Side-chain replacements in a nanobody directed at MraZ

The site on the bacterial transcriptional regulator MraZ poses a mixed chemical problem: a binder has to cover aromatic and aliphatic side chains on helices and strands while accommodating the charged and polar groups beside them. All structures and binding outcomes described here are predicted by computation, and none is measured.

Target sequence: MFLGEFTHTLDEKNRIVIPASFRIFITDPQDREGFFVIVSPNPEERCLRLYTMSQWKRVSDRLREQAGKLEDPSAVLRFFATRGQFAPVDSQSRMVVPQKLLDHAGLRREVVLVGMMQWIEVWNVEEYREETQRLKSAPVDVKKALWSD

Starting nanobody: QVQLVESGGGLVQAGGSLRLSCAASGRTSSNYPMGWFRQAQGKEREFVATIIANLGETYYTNSVKGRFTISRDDATNTVYLQMNSLKPEDTAIYYCAAAYGWSYGTVRDVDGFDYWGQGTQVTVSS

The predicted pose of the binder on its target:
Amino acid sequence: MFLGEFTHTLDEKNRIVIPASFRIFITDPQDREGFFVIVSPNPEERCLRLYTMSQWKRVSDRLREQAGKLEDPSAVLRFFATRGQFAPVDSQSRMVVPQKLLDHAGLRREVVLVGMMQWIEVWNVEEYREETQRLKSAPVDVKKALWSD
Amino acid sequence: QVQLVESGGGLVQAGGSLRLSCAASGRTSSNYPMGWFRQAQGKEREFVATIIANLGETYYTNSVKGRFTISRDDATNTVYLQMNSLKPEDTAIYYCAAAYGWSYGTVRDVDGFDYWGQGTQVTVSS
Repeated sequence: MFLGEFTHTLDEKNRIVIPASFRIFITDPQDREGFFVIVSPNPEERCLRLYTMSQWKRVSDRLREQAGKLEDPSAVLRFFATRGQFAPVDSQSRMVVPQKLLDHAGLRREVVLVGMMQWIEVWNVEEYREETQRLKSAPVDVKKALWSD
Repeated sequence: QVQLVESGGGLVQAGGSLRLSCAASGRTSSNYPMGWFRQAQGKEREFVATIIANLGETYYTNSVKGRFTISRDDATNTVYLQMNSLKPEDTAIYYCAAAYGWSYGTVRDVDGFDYWGQGTQVTVSS
């Protein structure tokens, strides 16, 4: 389960370092090879999502199981064809973020990586600050709902 | 780096079968698309089939659907193309390919693959 926030600056090759705190939760060696990266499907979220390939397989299997219930399955396929890409992680735990995905998500060089339990989000630092300000201002009992066991 | 070595080509009568093999060495895994492309004399290299084994996903050009099956054996790091009901128009040099990074928009495209074998000739006589 990925948890936490880590600020990072993309280098000249648009690489991010996958934090050690996230890497300890990757138990399958093949999941250390890279992430499937998508633009968030929520248009109000200007972020990328990073899925391990084990997690991406579960997501893609669910989408295929539900394909007969979708109004426009071809639009879903076109979304992933243009807004999703497997990105390898090198031996120094760095991942090149594809430029097209940075552009679609509106990301610049300064980002924050956020653990979302089963995926990692990559946000523009300024937009993430706004998101966390809304959370601090709302009287929401989310800790009881999320960690009740 | 990745090296790809094809085998299993040859001469076969129409209606017959061949199984192509592609032995991969270097850094490959079930997360990386591997596939087969072919080039007939005087034509450009064209997509035949791709597998992303970890996802259980396969892709085929329309003219080979139902006749060709792509598979991968992770233990031997080998990709196969079982070609049944062969036709003279299947005659070509068959190339194995692998991609390092990929998207769903590139798994059928020659330009989406980074590593290539030297090819194996398949000739289907009438």

Numbering is sequential along each chain and follows no antibody scheme. In the starting nanobody, CDR1 hydrogen-bonds to target Q30 and E33. CDR2 rests on target M53, W56 and K57 and forms a salt bridge with target R64, while CDR3 covers a largely nonpolar surface around target F36 and F86. Each candidate carries replacements in the nanobody and is compared with the reference, the best design up to that point.

The first candidate, G101P+Y104I, alters CDR3. G101 grazes target F86 and P88, while Y104 lies against target F36, W56, F80 and A81 and hydrogen-bonds to that tryptophan. Predicted affinity falls sharply, and no reliable binding pose emerges. Proline may distort the loop and isoleucine lacks the ring and hydroxyl, but the effects cannot be separated.

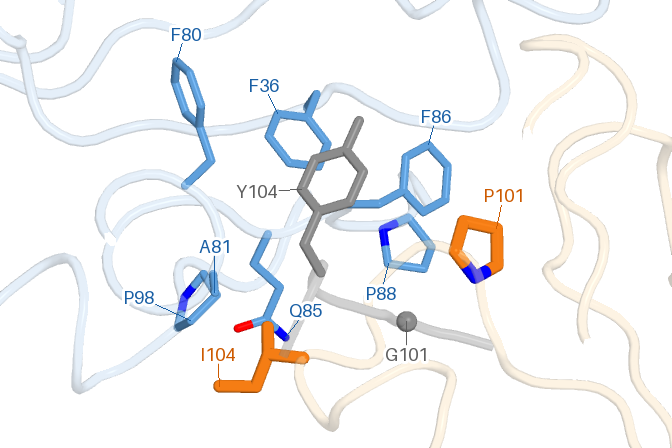
G101P+Y104I overlaid on the reference pose near target F36, F80, F86 and P88, with old side chains gray, new ones orange and target residues blue. Here and below, any dashes link polar atoms that lie close in one sampled model; the text goes by what most predictions agree on, which may be fewer bonds.

G101A adds a methyl group to the same glycine beside target F86 and P88. Predicted affinity rises, and this candidate becomes the reference. The alanine rests against target P88, probably filling a small gap and perhaps also limiting the loop's flexibility.

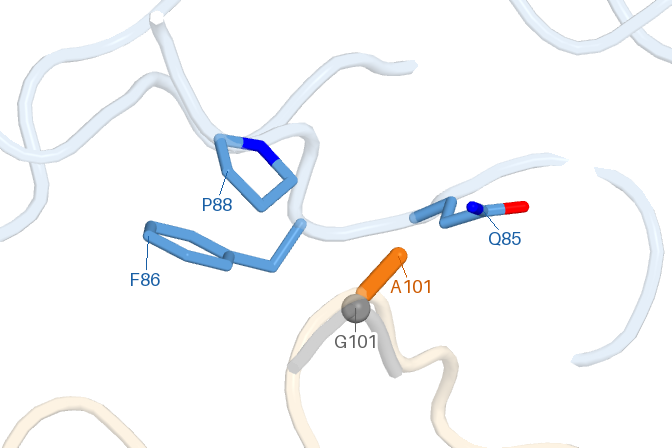
G101A beside target Q85, F86 and P88.

S103R replaces a CDR3 serine that sits against target Q85. The result is a large fall in predicted affinity. The nanobody can no longer be placed with confidence, possibly because a long, charged side chain does not fit the serine's space.

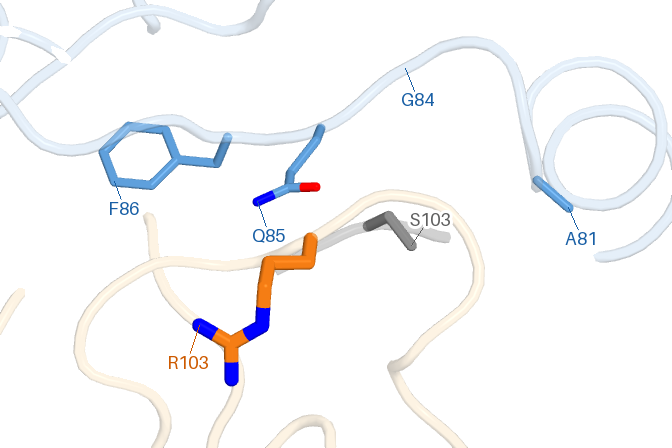
S103R overlaid on the reference pose near target A81, G84, Q85 and F86.

In CDR2, L55Y exchanges the leucine that contacts target M53, W56 and K57 for tyrosine. Predicted affinity drops steeply. The pose is too uncertain for contacts to be assigned, but a longer, rigid side chain may fit this helix less well than branched leucine.

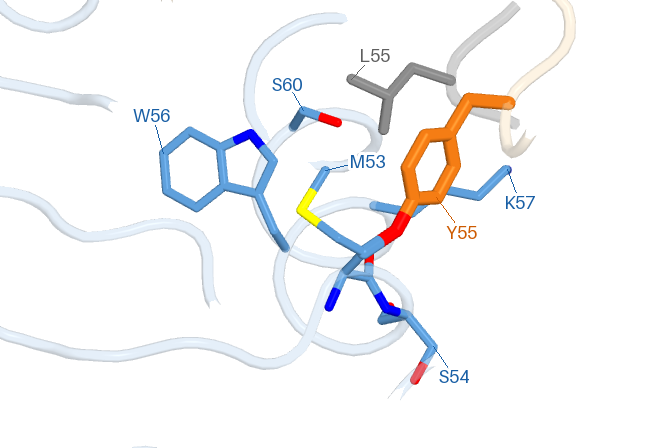
L55Y beside target M53, W56 and K57.

A101H puts an imidazole ring where alanine meets target P88. Predicted affinity is essentially unchanged, so alanine stays. Histidine leans on the same proline, suggesting that there is room for a larger residue but little to gain from it.

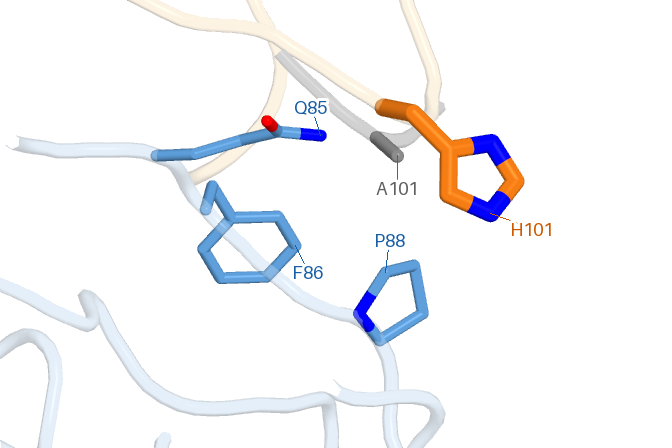
A101H beside target Q85, F86 and P88.

Y100N replaces the neighboring CDR3 tyrosine, which also lies on target P88. Predicted affinity holds steady, and the reference is kept. Asparagine only brushes target F86 and P88, so the ring's contact appears to contribute little.

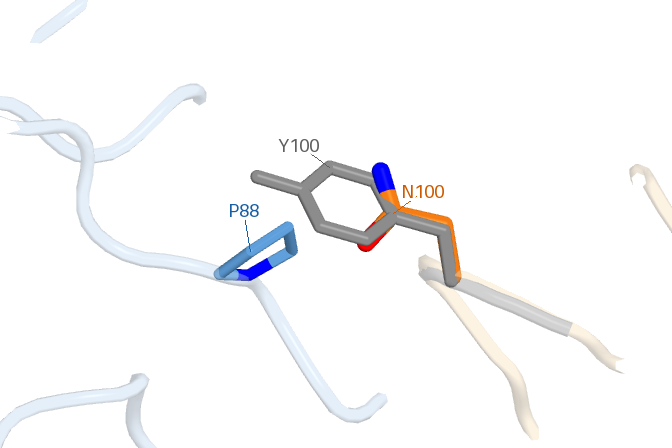
Y100N near target P88.

T58I changes a CDR2 threonine that has no persistent contact with MraZ. There is no appreciable shift in predicted affinity, and threonine is retained. Isoleucine does not engage the target either, which probably explains the indifference.

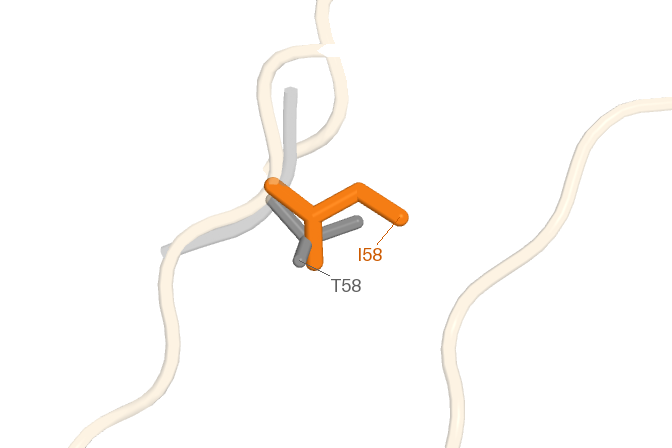
T58I, with no target residue close enough to be drawn.

W102L replaces the CDR3 tryptophan that lies against target F36 and F86 and shares a backbone hydrogen bond with the latter. Predicted affinity falls far below that of the reference, leaving no dependable pose. Although leucine is hydrophobic, the broad indole is probably needed to cover the phenylalanines and hold the backbones together.

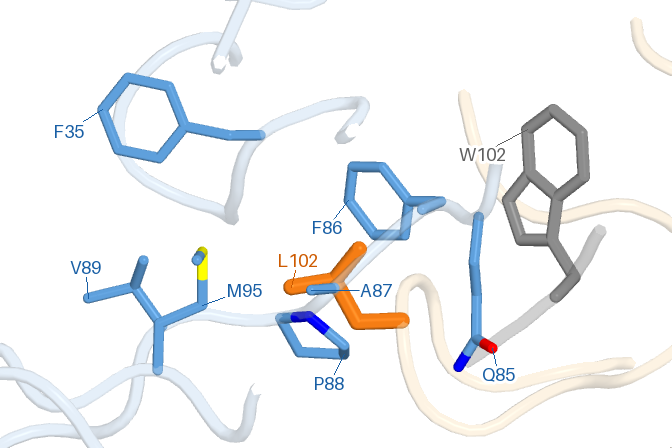
W102L overlaid on the reference pose near target Q85, F86 and P88.

M34I+Y100L alters a CDR1 methionine without lasting target contact, together with the tyrosine on target P88. Predicted affinity rises, and both replacements enter the reference. Nanobody I34 stays clear of the target, and L100 only skims target F86 and P88. These contacts do not explain the gain, and neither replacement can be credited alone.

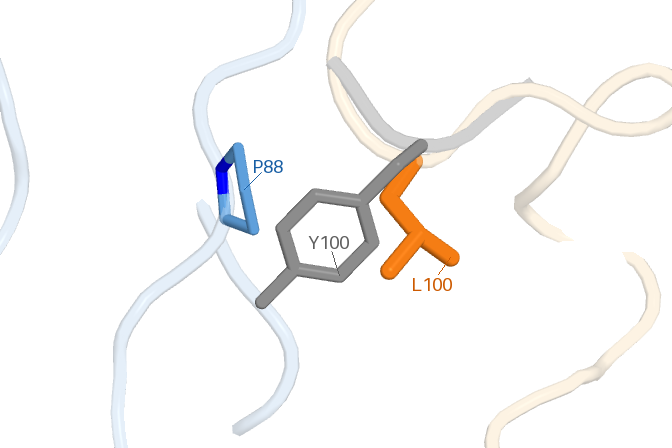
Y100L near target P88.

Y104T shortens the residue that nestles among target F36, W56, F80 and A81 and hydrogen-bonds to the tryptophan. A large loss of predicted affinity follows, with no trustworthy pose. Threonine, like the earlier isoleucine, is probably too short to fill this aromatic cluster, and its hydroxyl is unlikely to reach target W56.

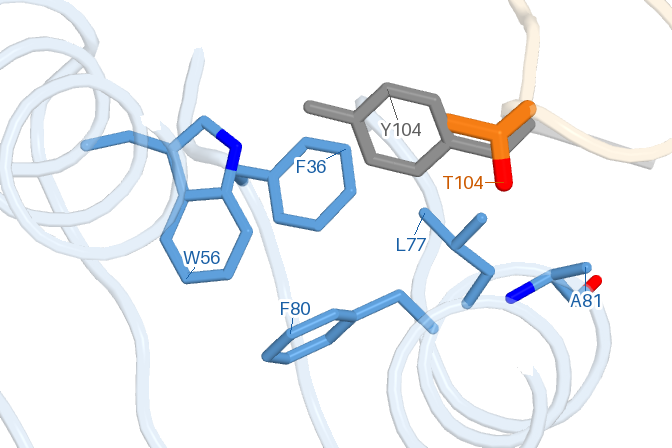
Y104T overlaid on the reference pose near target F36, W56, F80 and A81.

Y32W enlarges a CDR1 ring that touches target E33 and F86. Predicted affinity falls. Tryptophan makes no stable target contact, although nanobody N31 now meets target F86. The larger ring apparently cannot settle where tyrosine does.

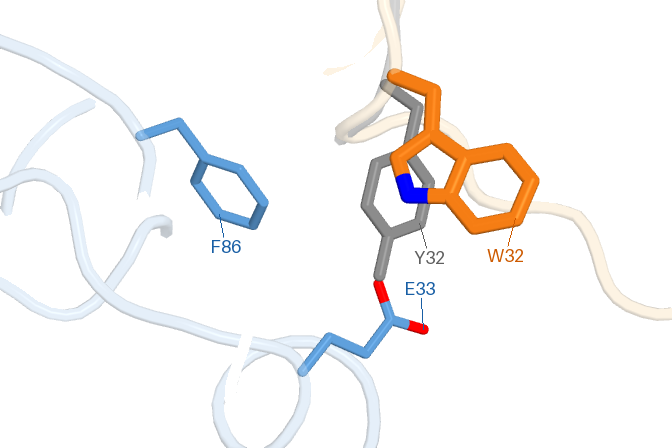
Y32W near target E33 and F86.

L55Y is next applied to the current reference, where leucine still rests on target M53, W56 and K57. Predicted affinity declines sharply. Tyrosine reaches target M53 and K57 but loses W56, and nanobody E57 gives up a hydrogen bond to target S60. The ring may displace CDR2 from its preferred position.

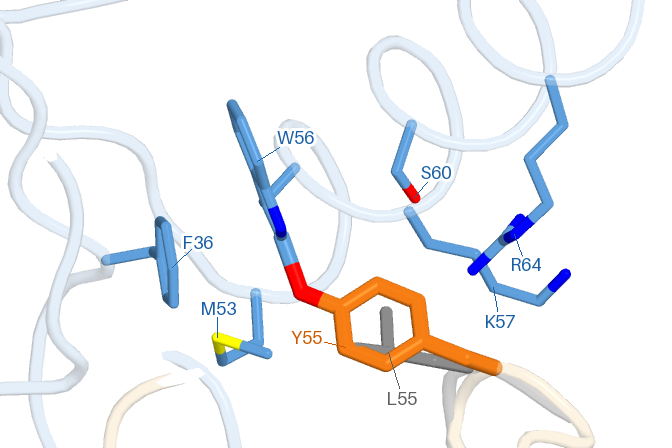
L55Y among target M53, W56, K57, S60 and R64.

S29Y+S103Q replaces two serines, one in CDR1 that hydrogen-bonds to target E33 and one in CDR3 against target Q85. Together they cause a large fall in predicted affinity. Glutamine keeps the contact with target Q85, but tyrosine finds no steady partner, and the bond from nanobody E57 to target S60 disappears. Lost hydrogen bonds and added bulk may both contribute.

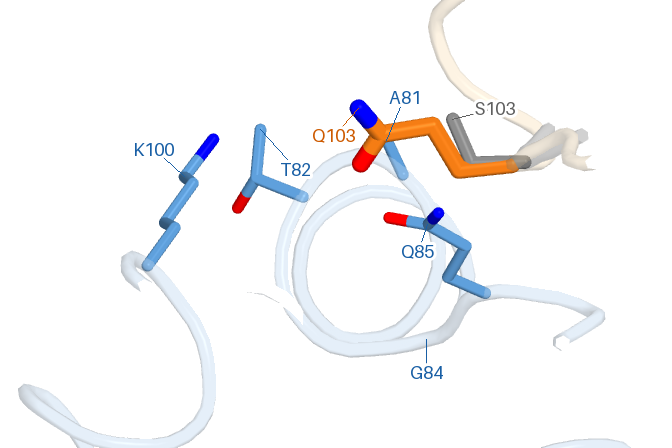
S103Q near target A81, G84 and Q85.

N54Y replaces a CDR2 asparagine in only marginal contact with target M53 and K57. Predicted affinity rises, making this the new reference. Tyrosine spreads across target Q30, M53, S54 and K57, and nanobody N31 gains packing and a hydrogen bond with target Q30. The added contact likely outweighs the loss of the bond between nanobody E57 and target S60.

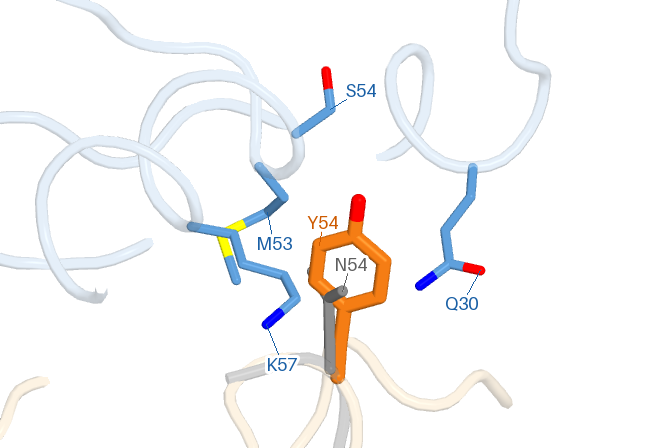
N54Y beside target Q30, M53, S54 and K57.

L55Y is now made next to the new tyrosine. Here leucine contacts target M53, W56 and K57, and its backbone hydrogen-bonds to target R64. Predicted affinity falls steeply. Tyrosine keeps the packing partners but lacks the backbone bond. Its cost in every background tested suggests that side-chain shape matters more than simply touching the same residues.

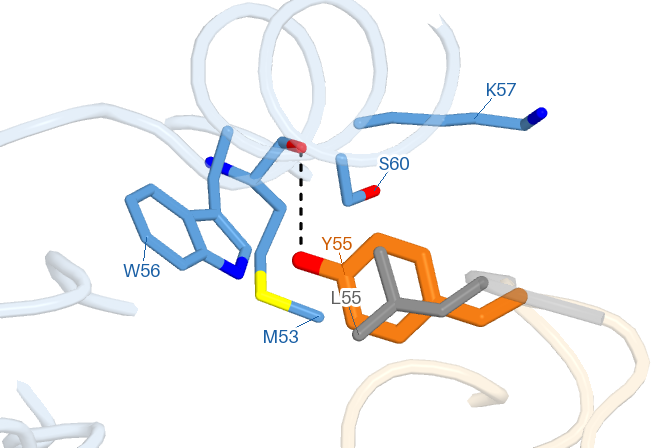
L55Y near target M53, W56, K57 and S60.

S29Y alone replaces the serine bonded to target E33. Predicted affinity goes down. Tyrosine forms no lasting contact, and nanobody N31 stops packing against target Q30, suggesting that the small hydrogen-bonding serine helps seat CDR1.

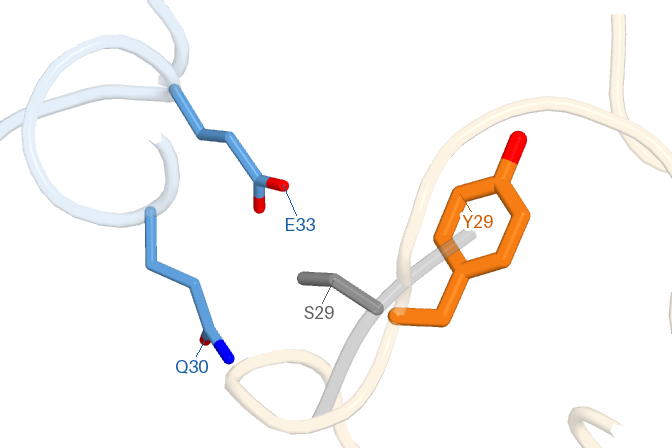
S29Y near target Q30 and E33.

L100Y+A101G restores the starting residues where leucine skims target F86 and P88 and alanine rests on that proline. The pair lowers predicted affinity. Tyrosine regains target P88, glycine scarcely reaches it, and nanobody R27 loses a hydrogen bond to the backbone of target V89. Given the earlier gain from G101A alone, the missing methyl is a plausible contributor.

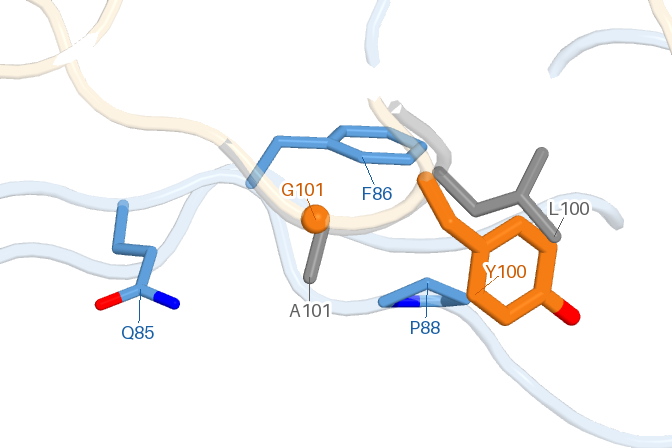
L100Y+A101G beside target Q85, F86 and P88.

S29D puts aspartate in place of the serine that hydrogen-bonds to target E33. Predicted affinity falls. The new carboxylate lies close to that glutamate and probably repels it. Nanobody R27 gains packing and a salt bridge with target E33 but releases target V89, while nanobody S30 loses its hydrogen bond, and N31 its packing, with target Q30.

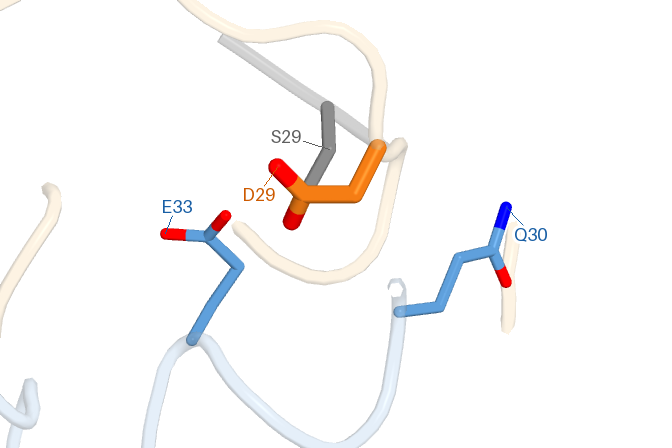
S29D near target Q30 and E33.

The best design overall carries M34I+N54Y+Y100L+G101A. Its predicted affinity is far above that of the starting nanobody, and its interface is modelled with confidence.

Final sequence: QVQLVESGGGLVQAGGSLRLSCAASGRTSSNYPIGWFRQAQGKEREFVATIIAYLGETYYTNSVKGRFTISRDDATNTVYLQMNSLKPEDTAIYYCAAALAWSYGTVRDVDGFDYWGQGTQVTVSS

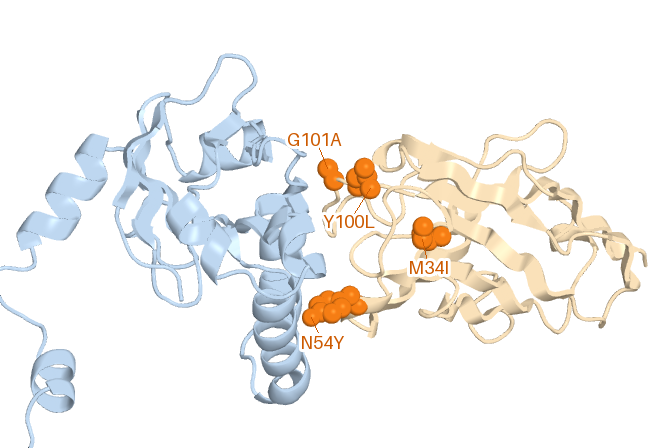
The final complex, with MraZ pale blue, the nanobody pale orange and the side chains of M34I+N54Y+Y100L+G101A as orange spheres.

The predictions favor a binder with large aromatics in CDR3: W102 against target F36 and F86, and Y104 in the cluster around target W56 and F80. Beside them, position 101 benefits from a side chain that reaches target P88, for which alanine suffices, and position 103 does best as serine among the residues tested. Position 100 needs no ring, and position 58 accepts threonine or isoleucine.

In CDR2, the favored arrangement is tyrosine at 54 and leucine at 55 along the helix bearing target M53 and K57, with nanobody E57 paired to target R64. In CDR1, compact polar residues at 29 to 31 supply hydrogen bonds to target Q30 and E33, supported by nanobody R27 and Y32. The predictions disfavor shrinking the aromatics at 102 or 104, arginine at 103, tyrosine at 55, tryptophan at 32, and either a bulky ring or a negative charge at 29.